The binder covers a mostly helical patch on a VapC9 PIN-like domain-containing protein from Nanoarchaeota. Two target helices present valine, leucine and isoleucine side chains, with charged and polar groups around them and on the adjoining loops. The binder is a 77-residue minibinder. All structures and binding changes described here are computed predictions, and none has been checked by measurement.

Target sequence: MQYKILIDSNVFFIPFYYNYDIIEELKLFLNRKDINYVGLYTLRKNIIEIEDKLKSTRSEKSKKLYKLVLDYINKNNINIIETNKNNEKTDRLIVNISLSGDFIVCTQDKNLRYILRKLKVPVIFYSNKELHIIYGN

Starting binder: MKYTEEQIKRTARGGAKVYIEIAKNNEELFIELLLFLQEGIKKEDVKKLYKKLKEKNPKTLDEVYEEIKKFLEELNQ

The two are predicted to dock like this:
């Protein structure tokens, strides 16, 4: 079975908050677990939200951070799933897309993790300086 | 309520999976998950949907999908 790894925007901040190369570690983690995957993905809406924050912030520190995050996403060849321009919340989009096929979701959001667990969608998250996976229930 | 065709199809697909694989015999869980999948849907309408699904007893994902899609389209009118 081959998965698509769907990465929530909050994950891309981990390298800069915790000095942990989350994408490299995720690839190593998936290999150690013998998880077959076709690629790493994120939503267009996740990218747009970061870009909007970059445009609107007055903080030079935050501006530098958002730019580093966008560069990190581009450097790591993250595939982008196109999303409609409607006002639907990103977490709802993640859930609905993850149900359309064989997805694993990577997120730091505890509420999103709860919903995905109930839906039996595998979830990867960073905690205690390492990656964890839960499969549902 | 005004949902796009894409929203209806997506919710019907997710809702079918929820009904068949997760919450077929758990109305409270079905309601919780359906309220999340479709923004703005009323709890009373999800209860009606669950009742219709139990009455019709569709056996496959495709059958459940079509029932949910039809129900959501009717709500949109």
């Amino acid at each position: 079975m081959q998965y698509k790894i769907l990465i929530d925007s909050n994950v891309f901040f981990i390298p800069f908050y915790y000095n942990y190369d989350i994408i490299e570690e995720l690839k190593l983690f998936l290999n150690r677990k013998d998880i077959n995957y076709v690629g790493l993905y994120t939503l267009r809406k996740n990218i747009i939200e970061i870009e909007d924050k970059l445009k609107s912030t007055r903080s030079e520190k935050s501006k530098k951070l958002y730019k580093l995050v966008l560069d990190y996403i581009n450097k790591n060849n993250i595939n982008i799933i196109e999303t409609n321009k409607n006002n639907e919340k990103t977490d709802r989009l993640i859930v609905n897309i993850s149900l359309s096929g064989d997805f694993i979701v990577c997120t730091q959001d505890k509420n999103l993790r709860y919903i995905l667990r109930k839906l039996k969608v595998p979830v990867i998250f960073y905690s205690n300086k390492e990656l964890h996976i839960i499969y549902g229930n | 309520m005004k949902y796009t065709e894409e929203q209806i199809k997506r919710t019907a697909r997710g809702g079918a999976k929820v009904y068949i694989e997760i919450a077929k015999n758990n109305e409270e869980l079905f309601i919780e998950l359906l309220l999340f999948l479709q923004e703005g849907i009323k709890k009373e309408d999800v209860k009606k949907l669950y009742k219709k699904l139990k009455e019709k007893n569709p056996k496959t994902l495709d059958e459940v999908y079509e029932e949910i899609k039809k129900f959501l389209e009717e709500l949109n009118q």

At the start, the binder's first helix places Glu6 at the target's Asn84, Arg10 at its Glu88 and Asn96, Lys17 at its Leu99, and Ile22 at its Leu119. On the second helix, Glu32 hydrogen-bonds to the target's Tyr114, Leu33 rests against its Leu119, and Phe36 sits among its Asp91, Arg92, Val95 and Ile115. Glu39, in the following loop, pairs with target Arg92. Each mutant is made from the best design so far, called the parent, and compared with it.

## E39F

Is E39F expected to increase the binder's affinity for the target? No, a decrease is expected. The binder's Glu39 lies against target Arg92 and forms a salt bridge with it. Phenylalanine has no charge to offer the arginine, which may explain the loss, although the mutant cannot be placed reliably on the target.

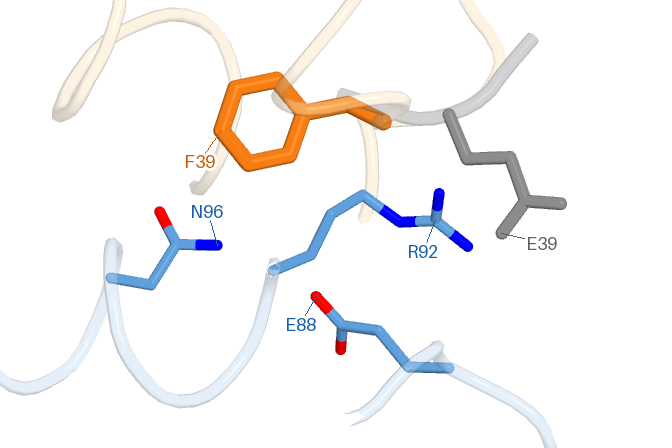
The E39F site, with the old side chain in gray, the new one in orange, and target residues Glu88, Arg92 and Asn96 in blue. Each close-up shows one of several predicted models, with close polar atoms joined by dashes; the description keeps to bonds found in a majority of the models.

## L33Y/E39H

A quick check on L33Y/E39H: gain, loss or wash? A large predicted loss. Tyrosine puts a bigger, more polar group where binder Leu33 meets target Leu119, and histidine removes the negative charge facing target Arg92. Either could do harm, but there is no trustworthy model of this complex, and the pairing hides each substitution's share.

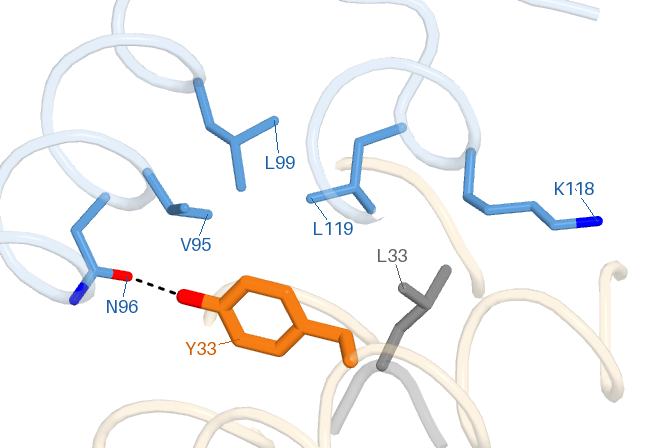
L33Y, shown with target Val95, Asn96, Leu99, Lys118 and Leu119.

## I22Y

Would the I22Y mutant bind better or worse than the parent? Worse, by prediction. Ile22, on the binder's first helix, makes a hydrophobic contact with target Leu119. Where the tyrosine would sit is uncertain, but its long, rigid ring may be too much for a site that suits a compact side chain.

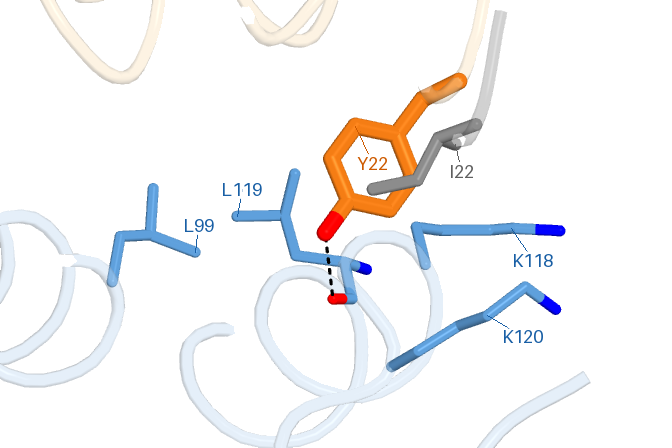
I22Y, shown with target Leu99, Lys118, Leu119 and Lys120.

## I22T

How about I22T: good idea or bad idea for binding? Neither, really, as predicted binding holds steady. Threonine is branched like isoleucine, but smaller and polar. It trades the contact with target Leu119 for a hydrogen bond to the backbone of target Lys118. The exchange appears to be roughly even, and the parent keeps Ile22.

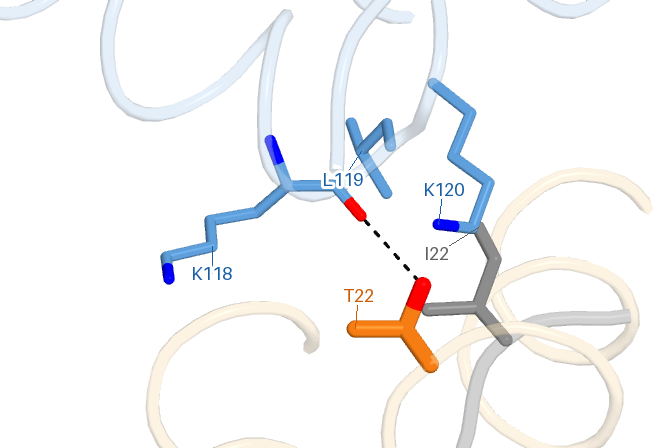
I22T beside target Lys118, Leu119 and Lys120.

## K17R

How would K17R change the binder's engagement with the target? It leaves modelled engagement about the same. Lys17, on the binder's first helix, leans on target Leu99. Arginine keeps that contact and adds a hydrogen bond to the same residue's backbone. The bond brings no evident benefit, perhaps because water competes for it, so Lys17 stays.

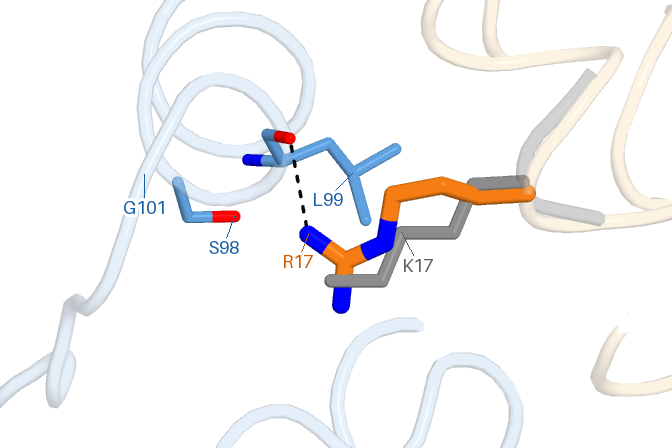
K17R beside target Ser98, Leu99 and Gly101.

## E21L

If E21L were made, would binding suffer? Yes, it is predicted to suffer. Glu21, on the binder's first helix, only grazes target Lys120, and the mutant has no dependable bound structure. Losing a longer-range attraction between the charges might matter, but direct contacts do not explain the result. The starting design remains the parent.

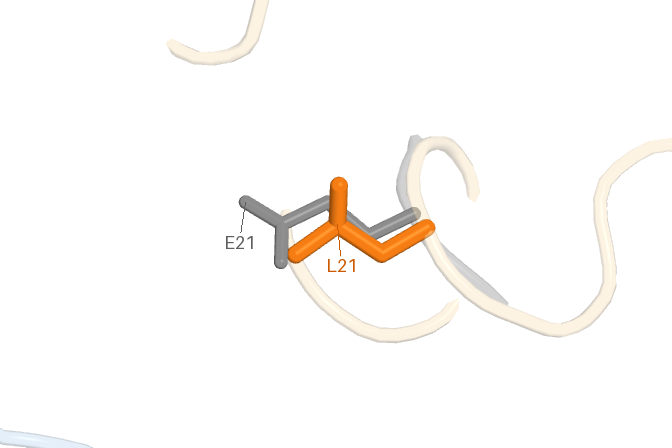
E21L, with no target residue near enough to be drawn.

## G14N/L29E

Should we expect G14N/L29E to raise affinity? Yes, an increase is expected. In the parent, Gly14 on the first helix hardly reaches target Leu99, and Leu29 on the second only brushes target Lys118. Now Asn14 hydrogen-bonds to the target's Asn96, and Glu29 forms a salt bridge with its Lys118. Elsewhere, binder Leu37 gains contact with target Val95, while binder Arg10 stops resting on target Asn96.

Two marginal positions acquire complementary polar partners, a plausible source of the gain, though we cannot credit either alone. Both substitutions are carried forward in the new parent.

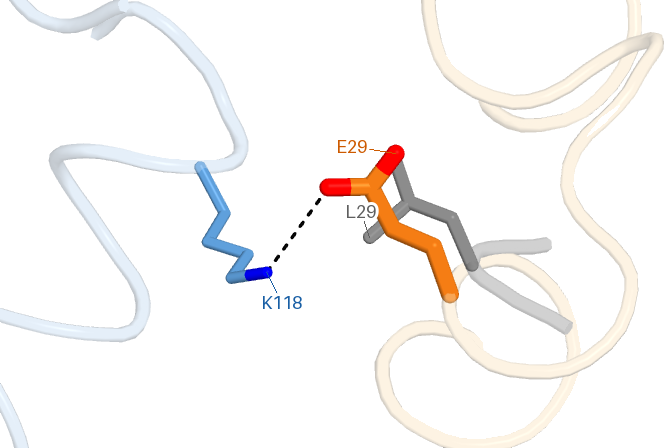
L29E beside target Lys118.

## F36L

Is F36L a gain, a loss or a wash? A loss in computed binding, and a large one. Phe36, on the binder's second helix, contacts target Asp91, Arg92, Val95 and Ile115, and its backbone hydrogen-bonds to that arginine. The mutant's placement is unresolved, but leucine is also hydrophobic, so the result suggests that this site needs the size and flat shape of the ring.

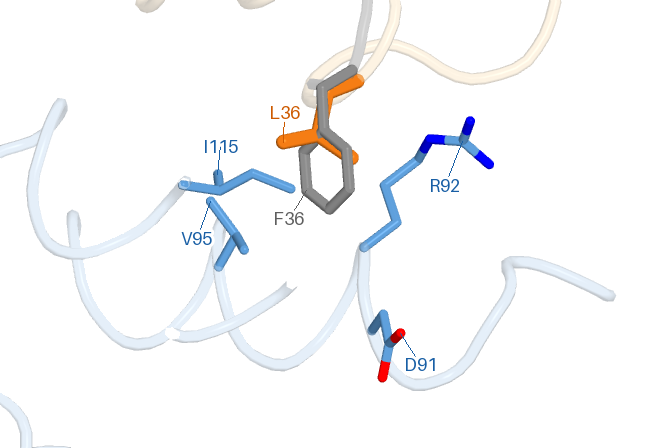
F36L among target Asp91, Arg92, Val95 and Ile115.

## I22V/L33F

Would I22V/L33F bind better or worse than the parent? The prediction is worse. Binder Val22 keeps the contact with target Leu119 and also touches Lys118. Binder Phe33 stays against the target's Lys118 but leaves its Leu119 for Tyr114 and Ile115. Meanwhile binder Glu32 loses both its hydrogen bond and its packing with target Tyr114, although binder Arg10 gains a hydrogen bond to target Asn96. The larger ring may crowd out its neighbour, but the valine could share the blame.

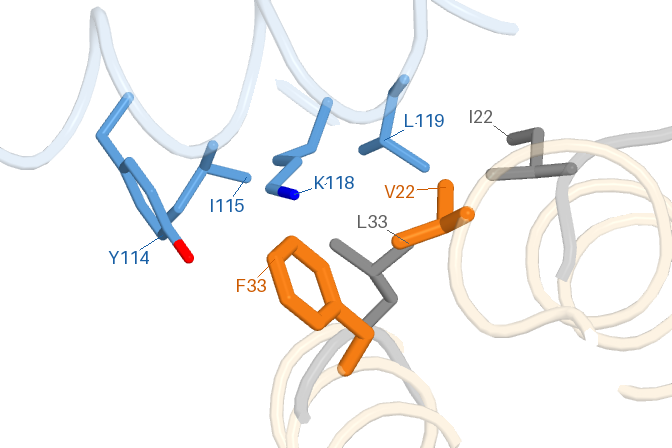
L33F and I22V, shown with target Tyr114, Ile115, Lys118 and Leu119.

## I22T with Asn14 and Glu29

Is I22T a good or a bad idea in the present parent? Neither, since predicted binding again holds steady. The binder once more gives up its contact with target Leu119 for a hydrogen bond to the backbone of target Lys118. This position seems to accept either kind of interaction from a compact side chain. Ile22 is retained.

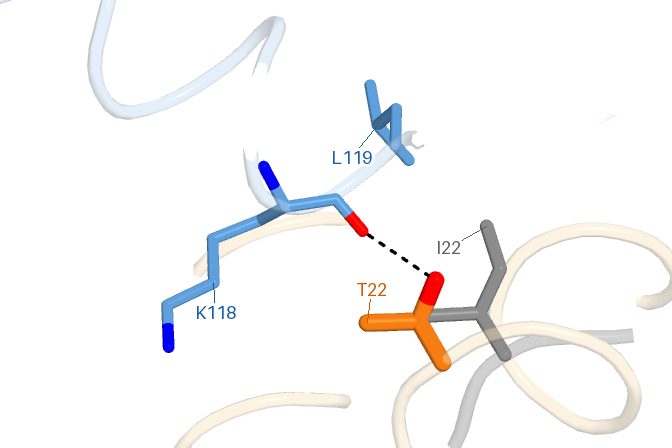
I22T beside target Lys118 and Leu119.

## N14A/E29L

What would N14A/E29L do to engagement? It weakens it in the prediction. Alanine lacks the amide that bonds to target Asn96, and the return to leucine removes the charge that pairs with target Lys118. The new contacts are uncertain. The outcome supports the value of the binder's polar pair, still without telling us which member matters more.

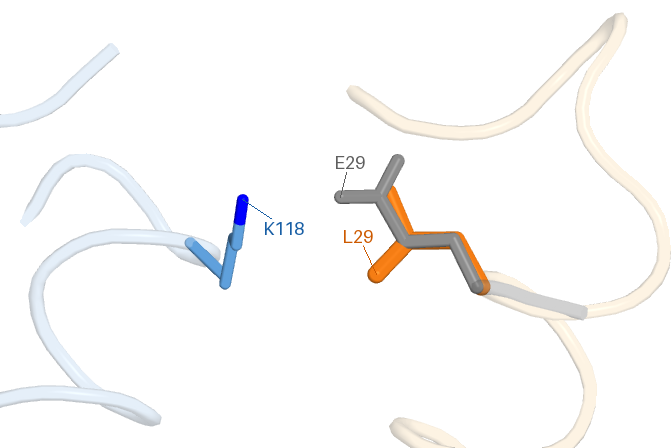
E29L beside target Lys118.

## N14S/F36I

Would binding suffer with N14S/F36I? Yes, it is predicted to suffer badly. Serine is shorter than binder Asn14 and may fall short of target Asn96, while isoleucine removes the ring lying against target Val95 and Ile115. No reliable structure emerges. The earlier F36L result makes the missing ring the likelier cause, though the serine may contribute.

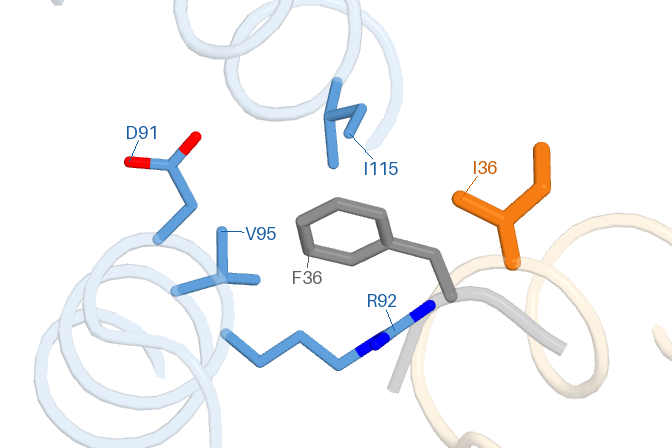
F36I among target Asp91, Arg92, Val95 and Ile115.

## K17F

Is K17F expected to increase affinity? No, little change is expected. In this parent, Lys17 hydrogen-bonds to the backbone of target Leu99. Phenylalanine lies against that leucine instead, and binder Ile22 picks up a contact with target Lys120. With lysine, arginine and phenylalanine faring alike, position 17 looks tolerant. The parent is unchanged.

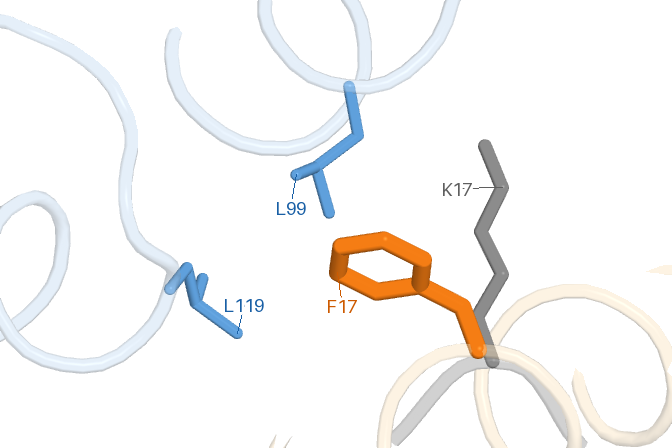
K17F, shown with target Leu99 and Leu119.

## L35F

Now L35F: gain, loss or wash? A predicted loss. Leu35, on the binder's second helix, has only a glancing contact with target Arg92, and phenylalanine finds no lasting partner on the target. Binder Arg10 even gains a hydrogen bond to target Asn96, so the contacts leave this decline unexplained.

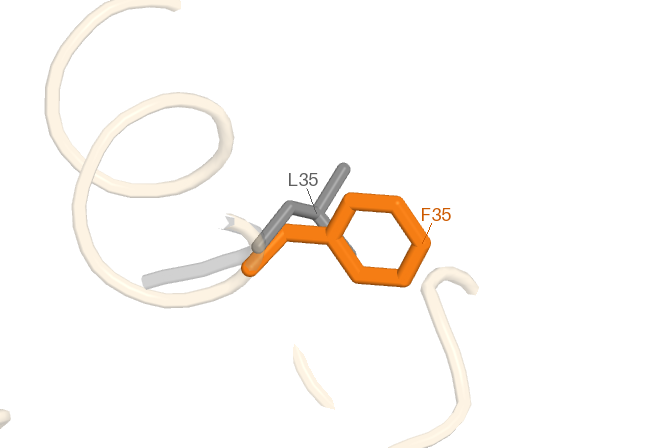
L35F, with no target residue within drawing range.

## L34F

Would L34F bind better or worse than the parent? Far better, according to the prediction. Neither leucine nor phenylalanine at this second-helix position makes a persistent contact with the target, so the changes appear elsewhere. Binder Glu6 recovers its starting hydrogen bond to target Asn84, binder Arg10 again rests on target Asn96, and binder Asn14 adds a hydrogen bond to that asparagine's backbone. Binder Leu37 loses contact with target Val95 and Leu99.

One possible reading is that the larger ring alters packing within the binder and seats the first helix more favorably. Phe34 is carried forward in the new parent.

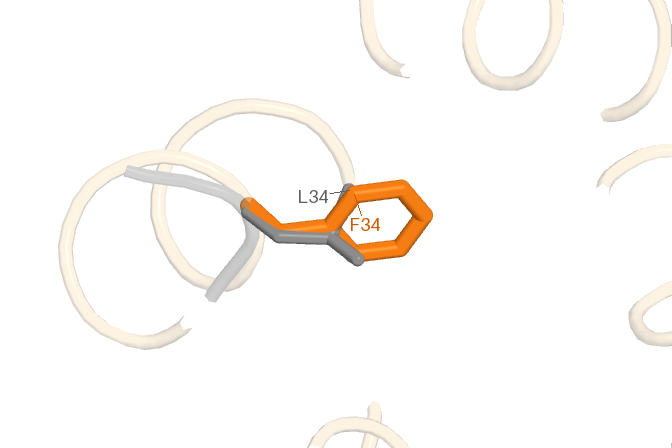
L34F, with no target residue close enough to appear.

## R10H/I22R

And R10H/I22R: good idea or bad idea? A bad one by prediction, with binding dropping sharply. Binder Arg10 forms a salt bridge with target Glu88 and lies against target Asn96, and the shorter, mostly neutral histidine is unlikely to do both. Arginine at binder position 22 replaces the compact partner of target Leu119 with a long, positive side chain near the target's Lys118 and Lys120. Either change could hurt, but the bound arrangement is too uncertain to show how.

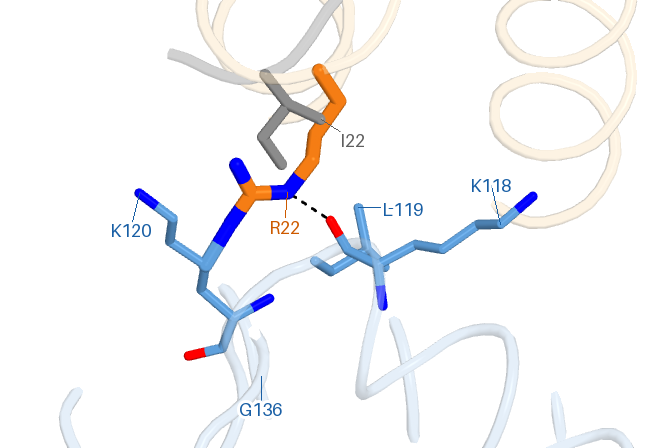
I22R, shown with target Lys118, Leu119, Lys120 and Gly136.

## N14E/E29D

How would N14E/E29D change engagement? It greatly weakens modelled engagement. Binder Asp29 preserves the salt bridge with target Lys118. Binder Glu14 still touches the target's Leu99 and Asn96 and gains a salt bridge with its Arg92, but the hydrogen bonds to Asn96 are gone. So are those from the backbone of binder Leu37 to target Asn96, and from binder Glu39 to the backbone of target Lys89.

A new salt bridge apparently does not make up for a disturbed hydrogen-bond network, although the shorter acid at position 29 may also carry a cost. The parent stands.

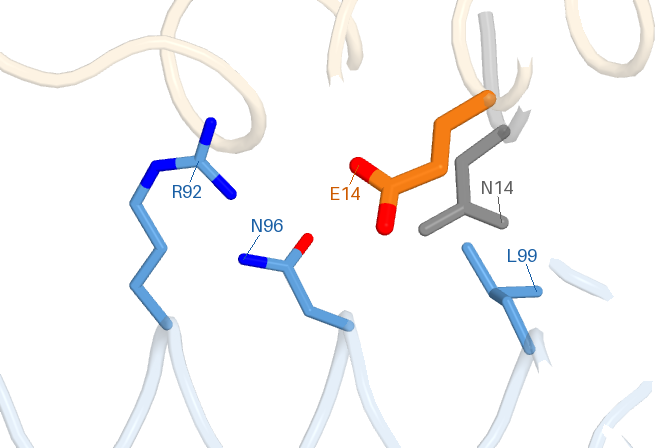
N14E beside target Arg92, Asn96 and Leu99.

## The resulting design

The best design is G14N/L29E/L34F. It is predicted to bind far better than the starting binder, and its interface is modelled with confidence.

Final binder: MKYTEEQIKRTARNGAKVYIEIAKNNEEEFIELFLFLQEGIKKEDVKKLYKKLKEKNPKTLDEVYEEIKKFLEELNQ

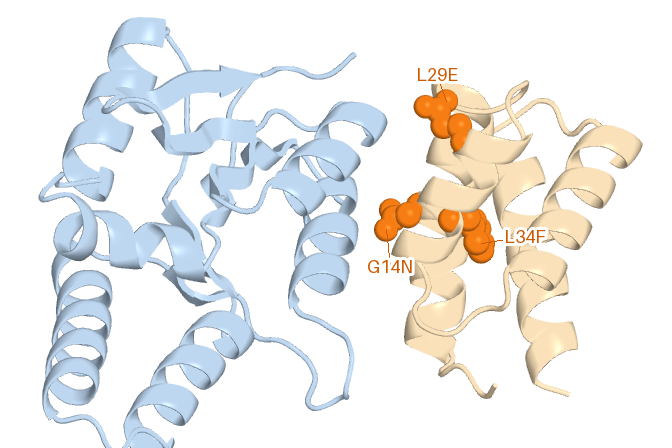
The whole final complex, with the target in pale blue, the binder in pale orange, and the side chains changed by G14N/L29E/L34F as orange spheres.

So what does this target want from a binder? The predictions favor a hydrophobic center, with binder Phe36 against the target's Arg92, Val95 and Ile115, and binder Leu33 and Ile22 against its Leu119. Position 36 appears to need its aromatic ring. Position 22 does best with a compact side chain, isoleucine or threonine, while position 17 accepts quite different ones.

Around that center, the predictions favor matched polar partners: Arg10 for target Glu88, the neutral amide of Asn14 for target Asn96, and Glu29 for target Lys118, the last two supported only as a pair. Binder glutamates 6, 32 and 39 add hydrogen bonds to the target's Asn84, Tyr114 and Lys89 backbone, respectively. Phenylalanine is strongly favored at binder position 34, despite having no steady contact of its own.

On the binder, the predictions argue against an aliphatic replacement at 36, a large side chain at 22, phenylalanine at 35, and hydrophobic replacements for Glu21 or Glu39. Aromatics at 33, histidine at 10 and an acid at 14 also look unfavorable, though each appears only alongside another substitution.